A glycine marks this site on a Bacteroidota response regulator transcription factor, lying in a strand whose backbone pairs with a nanobody's CDR3 loop. All structures and binding effects here are predicted by computer rather than measured in a laboratory.

The target sequence: MTAQPKTVWVLDDHFLIAEAIGKILTDEVDYQYQAGFTQSAPLLEALRLQGAPDYLLLDINLNGEDGIALCKQLKKNWPALHIIMLTGLSQPAIIKNSLKNGASGFLLKNMQHAELIECLKQVGDGETYLHAPIEKVLLESSIPGKSGRSDFLPKLSRREKEVLDLIVKEYTTQEIADALFLSVNTVETHRASLLTKLGARNIAGLVRITLEKGLLDK

The starting nanobody: QVQLQESGGGLVQAGGSLRLSCAASGNIFIIQEMGWYRQAPGKERELVASIRSGGSTNYADSVKGRFTISRDNAKNTVYLQMNSLKPEDTAVYYCAALVLTRLREPGVVIRREDYWGQGTQVTVSS

Co-folded model of the target and the binder:
């Protein structure tokens, strides 16, 4: 008779996240990946028919659904279920609201293998797990006078920071190229990289994110 | 669907050897564990040997030192080398796998499922 592993489900509208978690847990003897979902309805049906797993990794942003509200609903109906929130971005208010609504852990979606395993262990022991960058953001948000400046920054190259600064100052692509002694093609390459790294869909989004996170101290 | 195809069974004299193979095919994302169970007439099915994707193995006490399980991840195939066979090893041997499958159902993308082969007869004569 083998030991009973702890069971894990994933709900994230990006199927690659469900696959990545599956790969991480494949060699773990203490944890058994059972199901990956991209929508809440089939998750809820499985809960009613089969009962709850030991853990649910739950995306905060579920394609038009409120992951925090779902966390609250799930903890009300299945109090023993450990819910670990997954996020691509972290804001103190979102993190605090998730914990208030019953979340037992908080992970960035770029977590490494060891971070997931540490999270499952601590949460299983009855503790709350906060991925280190998230913990830092919460600690700093509780300091009086802090403006909410984000210390969780994507790594931008020196050139990417220079291009970003001029974009916020409303320079055209040609003006940026002239100012930095770059070709227009090179500037366009840096702009595409910035959109990707900061999760923006367009230049307006890029400017908004930069100002909201204080990436340039403007 | 996932299918498991066993081969390599047969009749052998006591003290002899056989090698069983089991190949998995289908909509496989990850095979977490593969192994062999056996069932003699009138008895319950019992674990013989299993191997996890990371290489760790588990053997029934009755076969330790005589049977070796191995796995070719590239071919989704598991092998059971059975040496020093005894009449008590006579049984139908079933391949089993714990598989994460990719699904095309709305809102469900991965599910862990158990699969079994049809079985291969191993007979050890005295």
């Amino acid at each position: 008779m083998t030991a009973q592993p702890k069971t894990v489900w994933v709900l994230d509208d990006h199927f690659l996240i469900a696959e990545a978690i599956g790969k991480i847990l494949t060699d773990e003897v203490d944890y058994q990946y059972q199901a990956g979902f991209t929508q809440s309805a089939p998750l809820l049906e499985a809960l009613r028919l089969q009962g709850a797993p030991d853990y649910l990794l739950l995306d905060i942003n579920l394609n038009g659904e409120d992951g925090i509200a779902l966390c609250k609903q799930l903890k009300k109906n299945w109090p023993a279920l450990h819910i670990i929130m997954l996020t691509g971005l972290s804001q103190p208010a979102i993190i605090k609201n998730s914990l208030k609504n019953g979340a037992s852990g908080f992970l960035l979606k770029n977590m490494q293998h060891a971070e997931l395993i540490e999270c499952l262990k601590q949460v299983g022991d009855g503790e709350t797990y906060l991925h280190a960058p998230i913990e830092k953001v919460l600690l700093e948000s509780s300091i009086p006078g802090k403006s909410g400046r984000s210390d969780f920054l994507p790594k931008l190259s020196r050139r990417e920071k220079e291009v970003l600064d001029l974009i916020v100052k409303e320079y055209t692509t040609q003006e940026i190229a002239d100012a930095l002694f770059l070709s227009v093609n090179t500037v366009e390459t840096h702009r595409a990289s910035l959109l990707t790294k900061l999760g923006a869909r367009n230049i307006a989004g890029l400017v908004r994110i930069t100002l909201e996170k204080g990436l340039l101290d403007k | 669907q996932v299918q498991l195809q066993e081969s390599g069974g047969g009749l052998v004299q006591a003290g002899g050897s056989l090698r069983l193979s089991c190949a998995a095919s289908g909509n496989i994302f990850i095979i977490q564990e593969m192994g062999w169970y056996r069932q003699a007439p009138g008895k319950e099915r019992e674990l013989v040997a299993s191997i996890r994707s990371g290489g760790s193995t588990n053997y029934a006490d009755s076969v330790k030192g005589r049977f070796t399980i191995s796995r070719d991840n590239a071919k989704n195939t598991v092998y059971l080398q059975m040496n020093s066979l005894k009449p008590e090893d006579t049984a139908v041997y079933y391949c089993a796998a714990l598989v994460l499958t990719r699904l095309r159902e709305p809102g469900v993308v991965i599910r862990r499922e158990d699969y079994w082969g049809q079985g291969t007869q191993v007979t050890v004569s005295s």

Numbering is sequential along each chain and follows no antibody scheme. Each design is made from the running best, initially the starting nanobody, and compared with it.

Q: What does R111P do in CDR3?

A: It is predicted to impair binding severely. Binder Arg111 only grazes target Gln34 and Ala35, yet the proline design has no reliable placement. Its neighbours hydrogen-bond to the target's strand, so proline's rigid ring may distort that pairing.

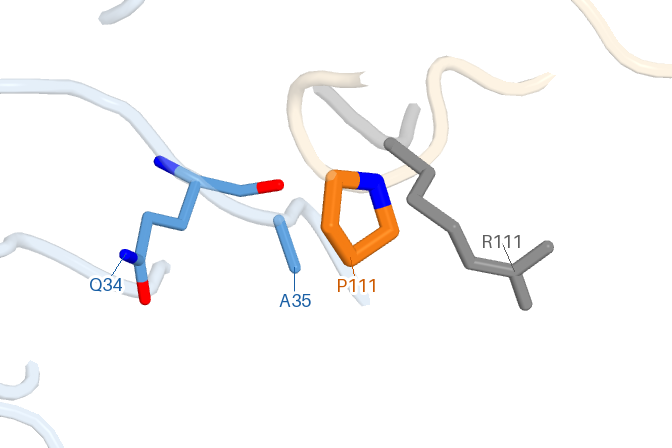
R111P is laid onto the earlier pose, with the old side chain gray, the new one orange, and target Gln34 and Ala35 blue. The close-ups each come from a single predicted structure, whose polar contacts are dashed; some don't hold up in repeat predictions, and the text doesn't count them.

Q: How does R102M, also in CDR3, fare?

A: Computed binding goes down sharply. Binder Arg102 forms a salt bridge with Glu19 on a target helix. Uncharged methionine cannot do so, which may be why the design finds no convincing pose.

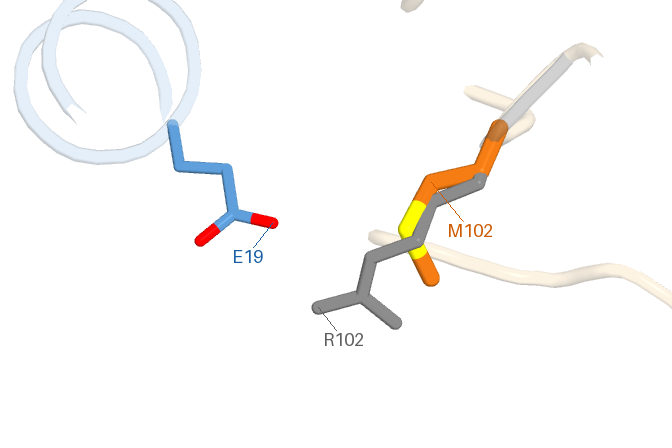
R102M is shown beside target Glu19.

Q: What follows from F29I+G107L, in CDR1 and CDR3?

A: The pair is predicted to impair binding greatly, leaving the pose uncertain. Binder Phe29 rests against target Glu19 and Lys23, while binder Gly107 makes a backbone hydrogen bond with target Thr38. Losing the ring, crowding the glycine's place, or both could be responsible.

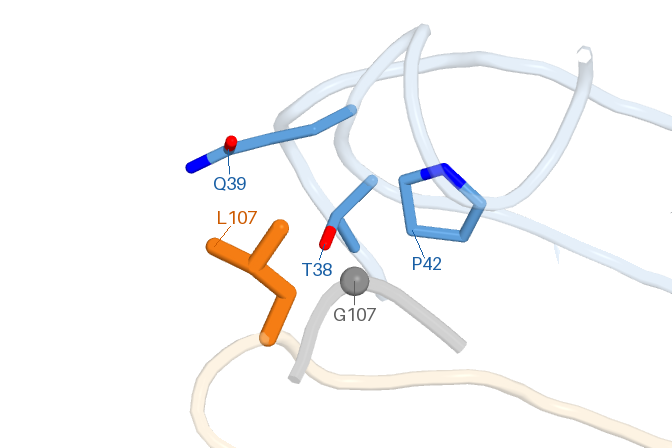
G107L appears with target Thr38, Gln39 and Pro42.

Q: What happens with P106I in CDR3?

A: Computed binding falls steeply, and no dependable pose emerges. Binder Pro106 merely brushes target Gln39 and Pro42, so contacts explain little. Proline may instead help shape the loop.

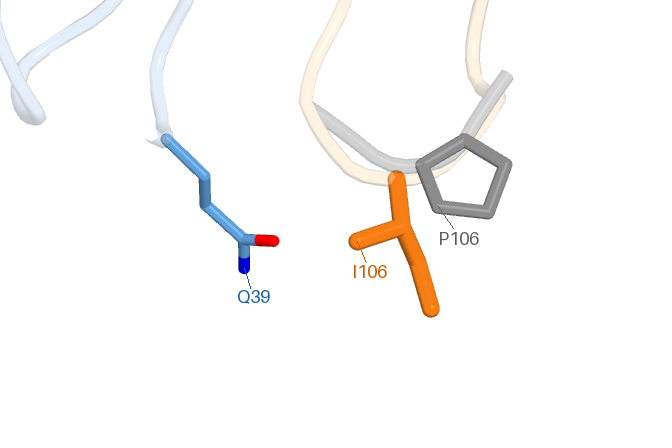
P106I is drawn next to target Gln39.

Q: How does R111N compare with the running best?

A: It is predicted to impair binding. Asparagine skims target Gln34 and Ala35 as arginine does, and binder Gln32 even gains a hydrogen bond to the backbone of target Tyr33. These contacts do not explain the decline.

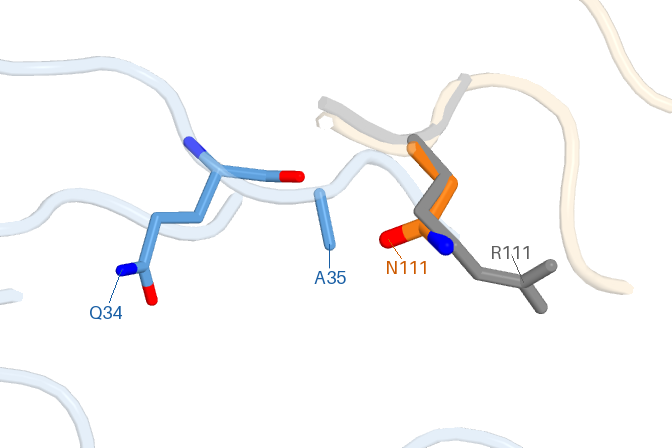
R111N is shown with target Gln34 and Ala35.

Q: What is the effect of G54L in CDR2?

A: Computed binding goes down. The backbone of binder Gly54 hydrogen-bonds to target Asp27, whereas leucine simply leans against that residue. A nonpolar side chain is probably a poor exchange for a polar bond beside an acid.

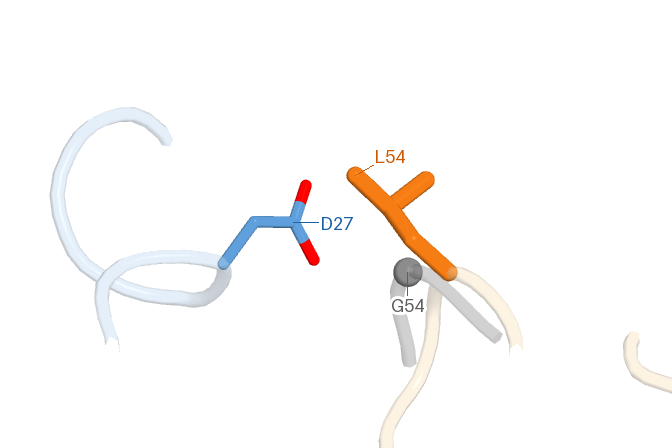
G54L appears beside target Asp27.

Q: What does F29S do in CDR1?

A: This substitution is predicted to impair binding heavily, and the design cannot be placed with confidence. Small, polar serine presumably cannot replace the broad surface that binder Phe29 lays against target Glu19 and Lys23.

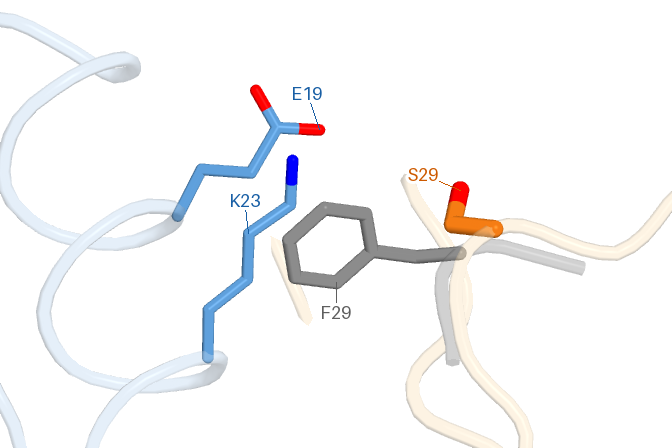
F29S is drawn with target Glu19 and Lys23.

Q: How does G107S+V109T fare in CDR3?

A: Computed binding drops a long way, with no settled pose. Binder Gly107 bonds to the backbone of target Thr38. Binder Val109 pairs with target Gly36 and nestles against Phe15 and Thr38. Serine may restrict the backbone and threonine may be too polar, but their effects are not separated.

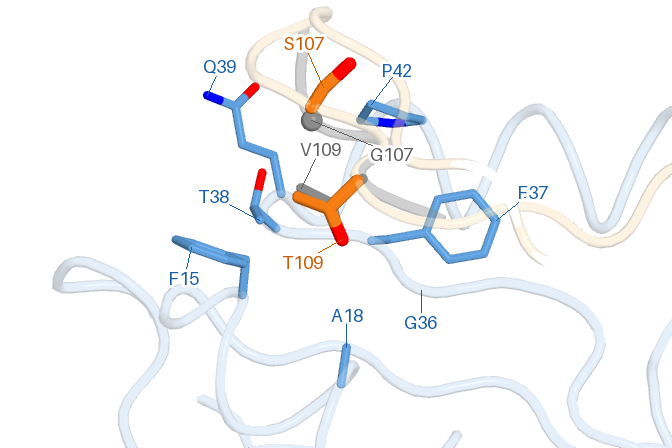
G107S+V109T is shown among target Phe15, Ala18, Gly36, Thr38 and Pro42.

Q: What comes of P106E+I110M in the same loop?

A: Together they are predicted to impair binding severely, and the placement becomes unreliable. Binder Ile110 touches target Ala18, Glu19 and Tyr33 while pairing with Gly36. Flexible methionine might fit there less well, though losing binder Pro106 could be enough, as P106I suggests.

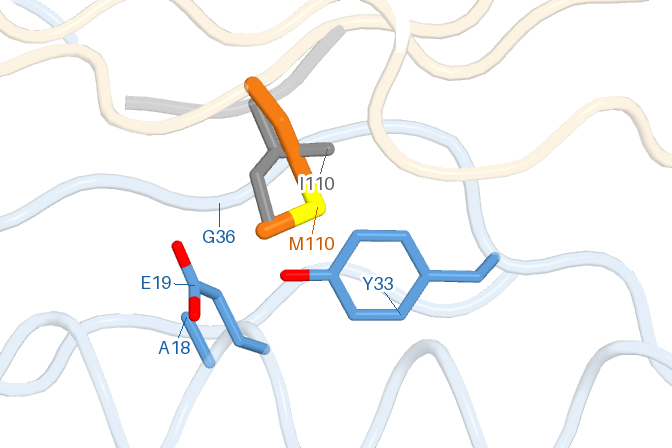
I110M appears with target Ala18, Glu19, Tyr33 and Gly36.

Q: What happens with R112Q in CDR3?

A: Computed binding goes up, and this design becomes the running best. Like arginine, glutamine lies against target Gln32 and Gln34, hydrogen-bonding to the former and pairing backbones with the latter. Elsewhere, binder Gln32 and Ser53 gain hydrogen bonds to the backbones of target Tyr33 and Thr26, respectively. With local contacts unchanged, the shorter, neutral side chain may simply let the nanobody settle better.

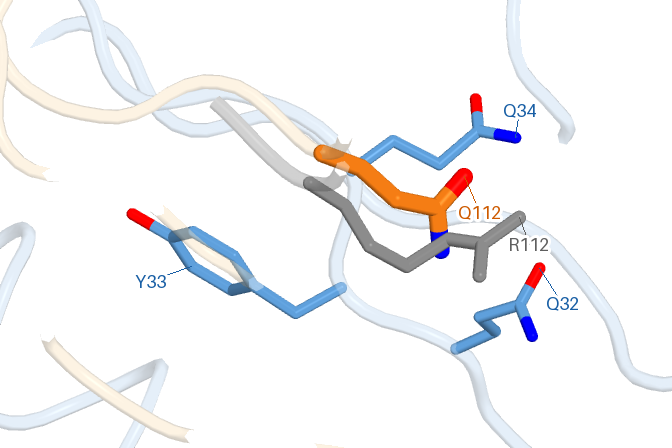
R112Q is drawn with target Gln32, Tyr33 and Gln34.

Q: With R112Q carried forward, what does L100Y+V109S do in CDR3?

A: It is predicted to impair binding greatly, and no trustworthy pose results. In the running best, binder Leu100 sits against target Tyr33 and Gln34, and binder Val109 against target Phe15, Gly36 and Thr38. Tyrosine may be too bulky, serine too small and polar, or both.

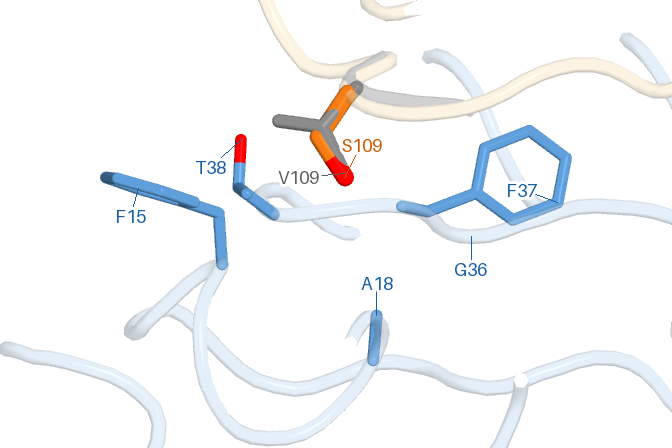
V109S is shown among target Phe15, Ala18, Gly36, Phe37 and Thr38.

Q: How does L100V+Q112N compare?

A: Computed binding goes down steeply, leaving the pose in doubt. Each side chain loses a carbon, so valine may fall short of target Tyr33, and asparagine of target Gln32. Neither substitution can be blamed alone.

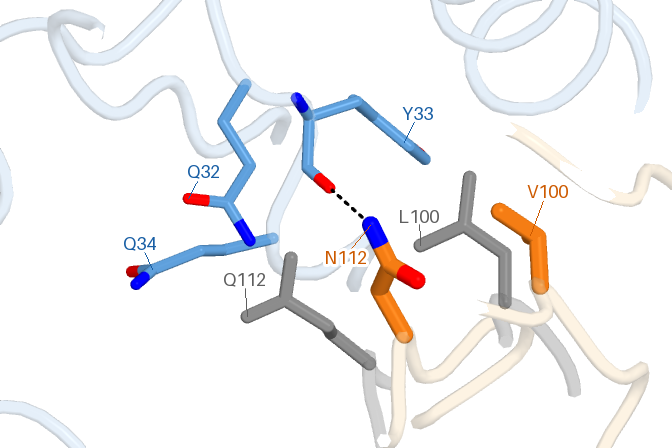
L100V+Q112N appears with target Gln32, Tyr33 and Gln34.

Q: What about L100M by itself?

A: It is predicted to impair binding severely, with no clear docking position. Methionine is hydrophobic too, which suggests that leucine's branched shape matters against target Tyr33 and Gln34.

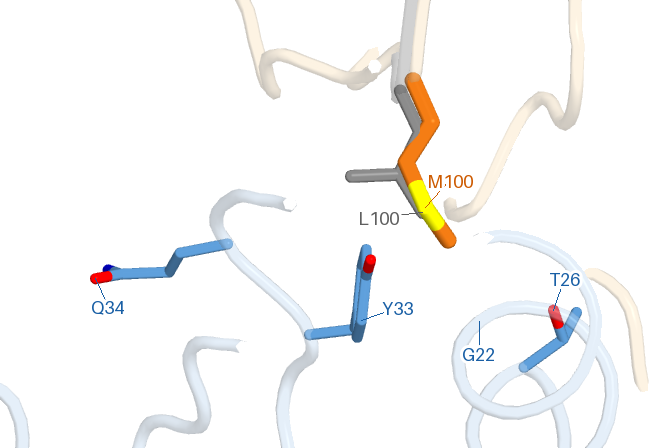
L100M is drawn with target Gly22, Thr26, Tyr33 and Gln34.

Q: What follows from R102Y+V109N?

A: Computed binding goes down. Binder Tyr102 replaces the salt bridge to target Glu19 with a hydrogen bond, and both it and binder Ile110 now touch target Phe15. Binder Asn109 keeps the Phe15 contact and the backbone bond to target Gly36, but trades packing against Gly36 and Thr38 for a hydrogen bond to Thr38. The new bonds may not repay the lost charge pairing or packing.

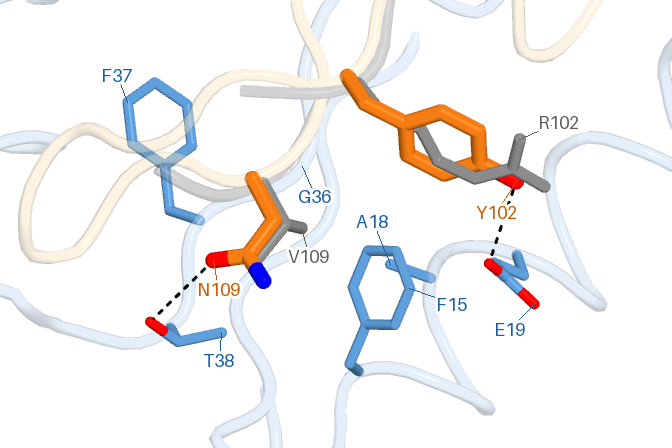
R102Y+V109N is shown with target Phe15, Glu19, Gly36 and Thr38.

Q: What is the effect of V109I+I110F?

A: The pair is predicted to improve binding and joins R112Q in the running best. Binder Ile109 retains valine's contacts and adds target Phe37. Binder Phe110 gives up isoleucine's contacts with target Ala18 and Glu19 to lie along the strand from Tyr33 to Gly36. Both keep their backbone bonds to Gly36.

Elsewhere, binder Phe29 reaches target Ala18 and binder Arg52 bonds to the backbone of target Thr26, while CDR1 loses its contacts with target Lys23 and its bond to Tyr33. Fuller nonpolar coverage of the strand plausibly explains the gain, though neither substitution is tested alone.

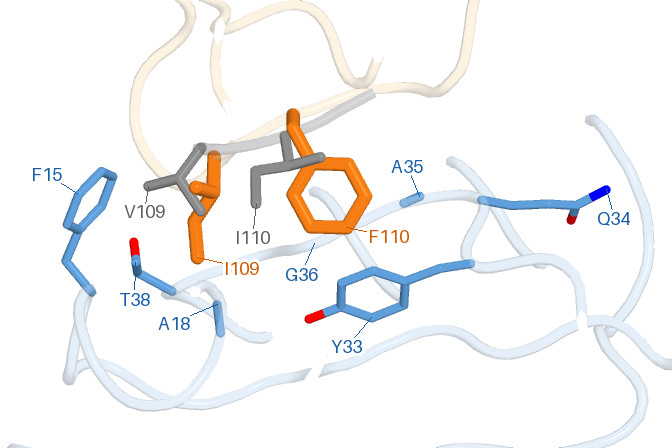
V109I+I110F appears with target Phe15, Tyr33, Gln34, Ala35, Gly36 and Thr38.

Q: What does N58R do in CDR2?

A: Computed binding is essentially unchanged, and the substitution is not kept. Binder Asn58 has no lasting contact with the target, and arginine only grazes target Met1. New contacts of binder Ile30 with target Glu19, and binder Arg52 with target Asp27, bring no evident benefit.

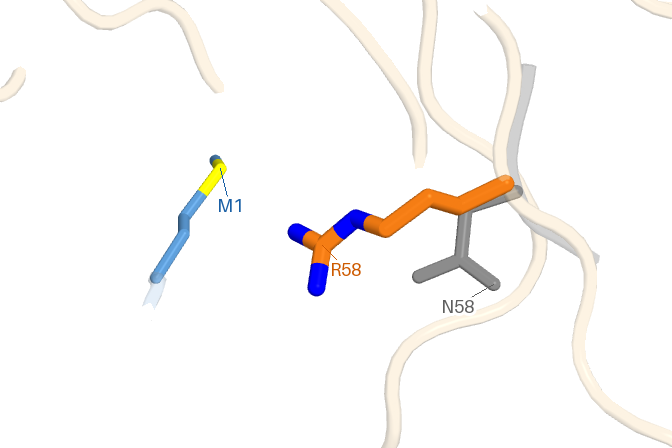
N58R is drawn near target Met1.

Q: How does L100R fare?

A: It is predicted to impair binding. Arginine still meets target Tyr33, but the nanobody shifts. Binder Arg52 gains hydrogen bonds to the backbones of target Leu25, Glu28 and Tyr31, while binder Phe29 leaves target Ala18 and Glu19, and binder Ile30 leaves target Gly22. Accommodating the long, charged side chain seems to cost CDR1 its packing against the helix.

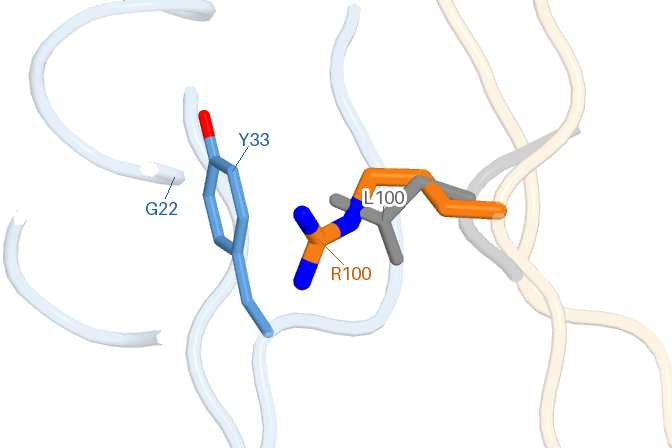
L100R is shown with target Gly22 and Tyr33.

Q: Which design is best overall?

A: The one carrying V109I+I110F+R112Q, which is predicted to bind better than the start. Its modelled interface is moderately confident.

Its sequence: QVQLQESGGGLVQAGGSLRLSCAASGNIFIIQEMGWYRQAPGKERELVASIRSGGSTNYADSVKGRFTISRDNAKNTVYLQMNSLKPEDTAVYYCAALVLTRLREPGVIFRQEDYWGQGTQVTVSS

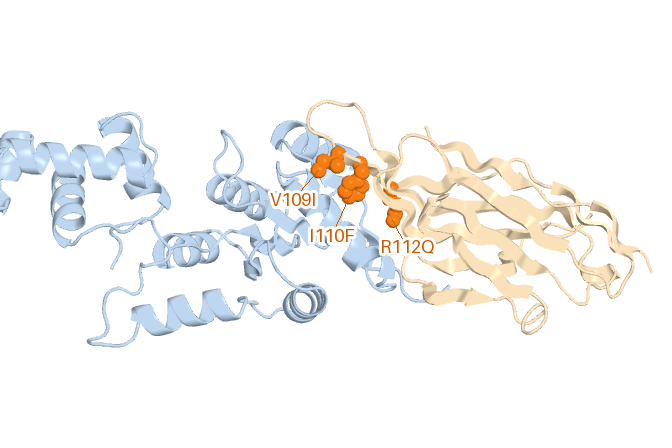
The whole final complex is shown with the target pale blue, the binder pale orange and the V109I+I110F+R112Q side chains as orange spheres.

Q: What does this target want from a binder?

A: The predictions favor a CDR3 whose backbone pairs with target Thr38, Gly36 and Gln34 through binder positions 107, 109, 110 and 112. They prefer large nonpolar side chains along that stretch, with Ile109 and Phe110 together, and neutral glutamine at 112 facing target Gln32. Around it, they favor keeping binder Leu100 against target Tyr33, aromatic Phe29 against the target helix, Gly54 beside target Asp27, and Arg102, which in the best design rests on target Phe15 instead of bridging to Glu19.

They disfavor replacing binder Pro106 or Arg111, although both make little contact. Designs with a polar residue at 109 or anything tried in place of Gly107 also lose computed binding, though each carries another substitution that may share the blame.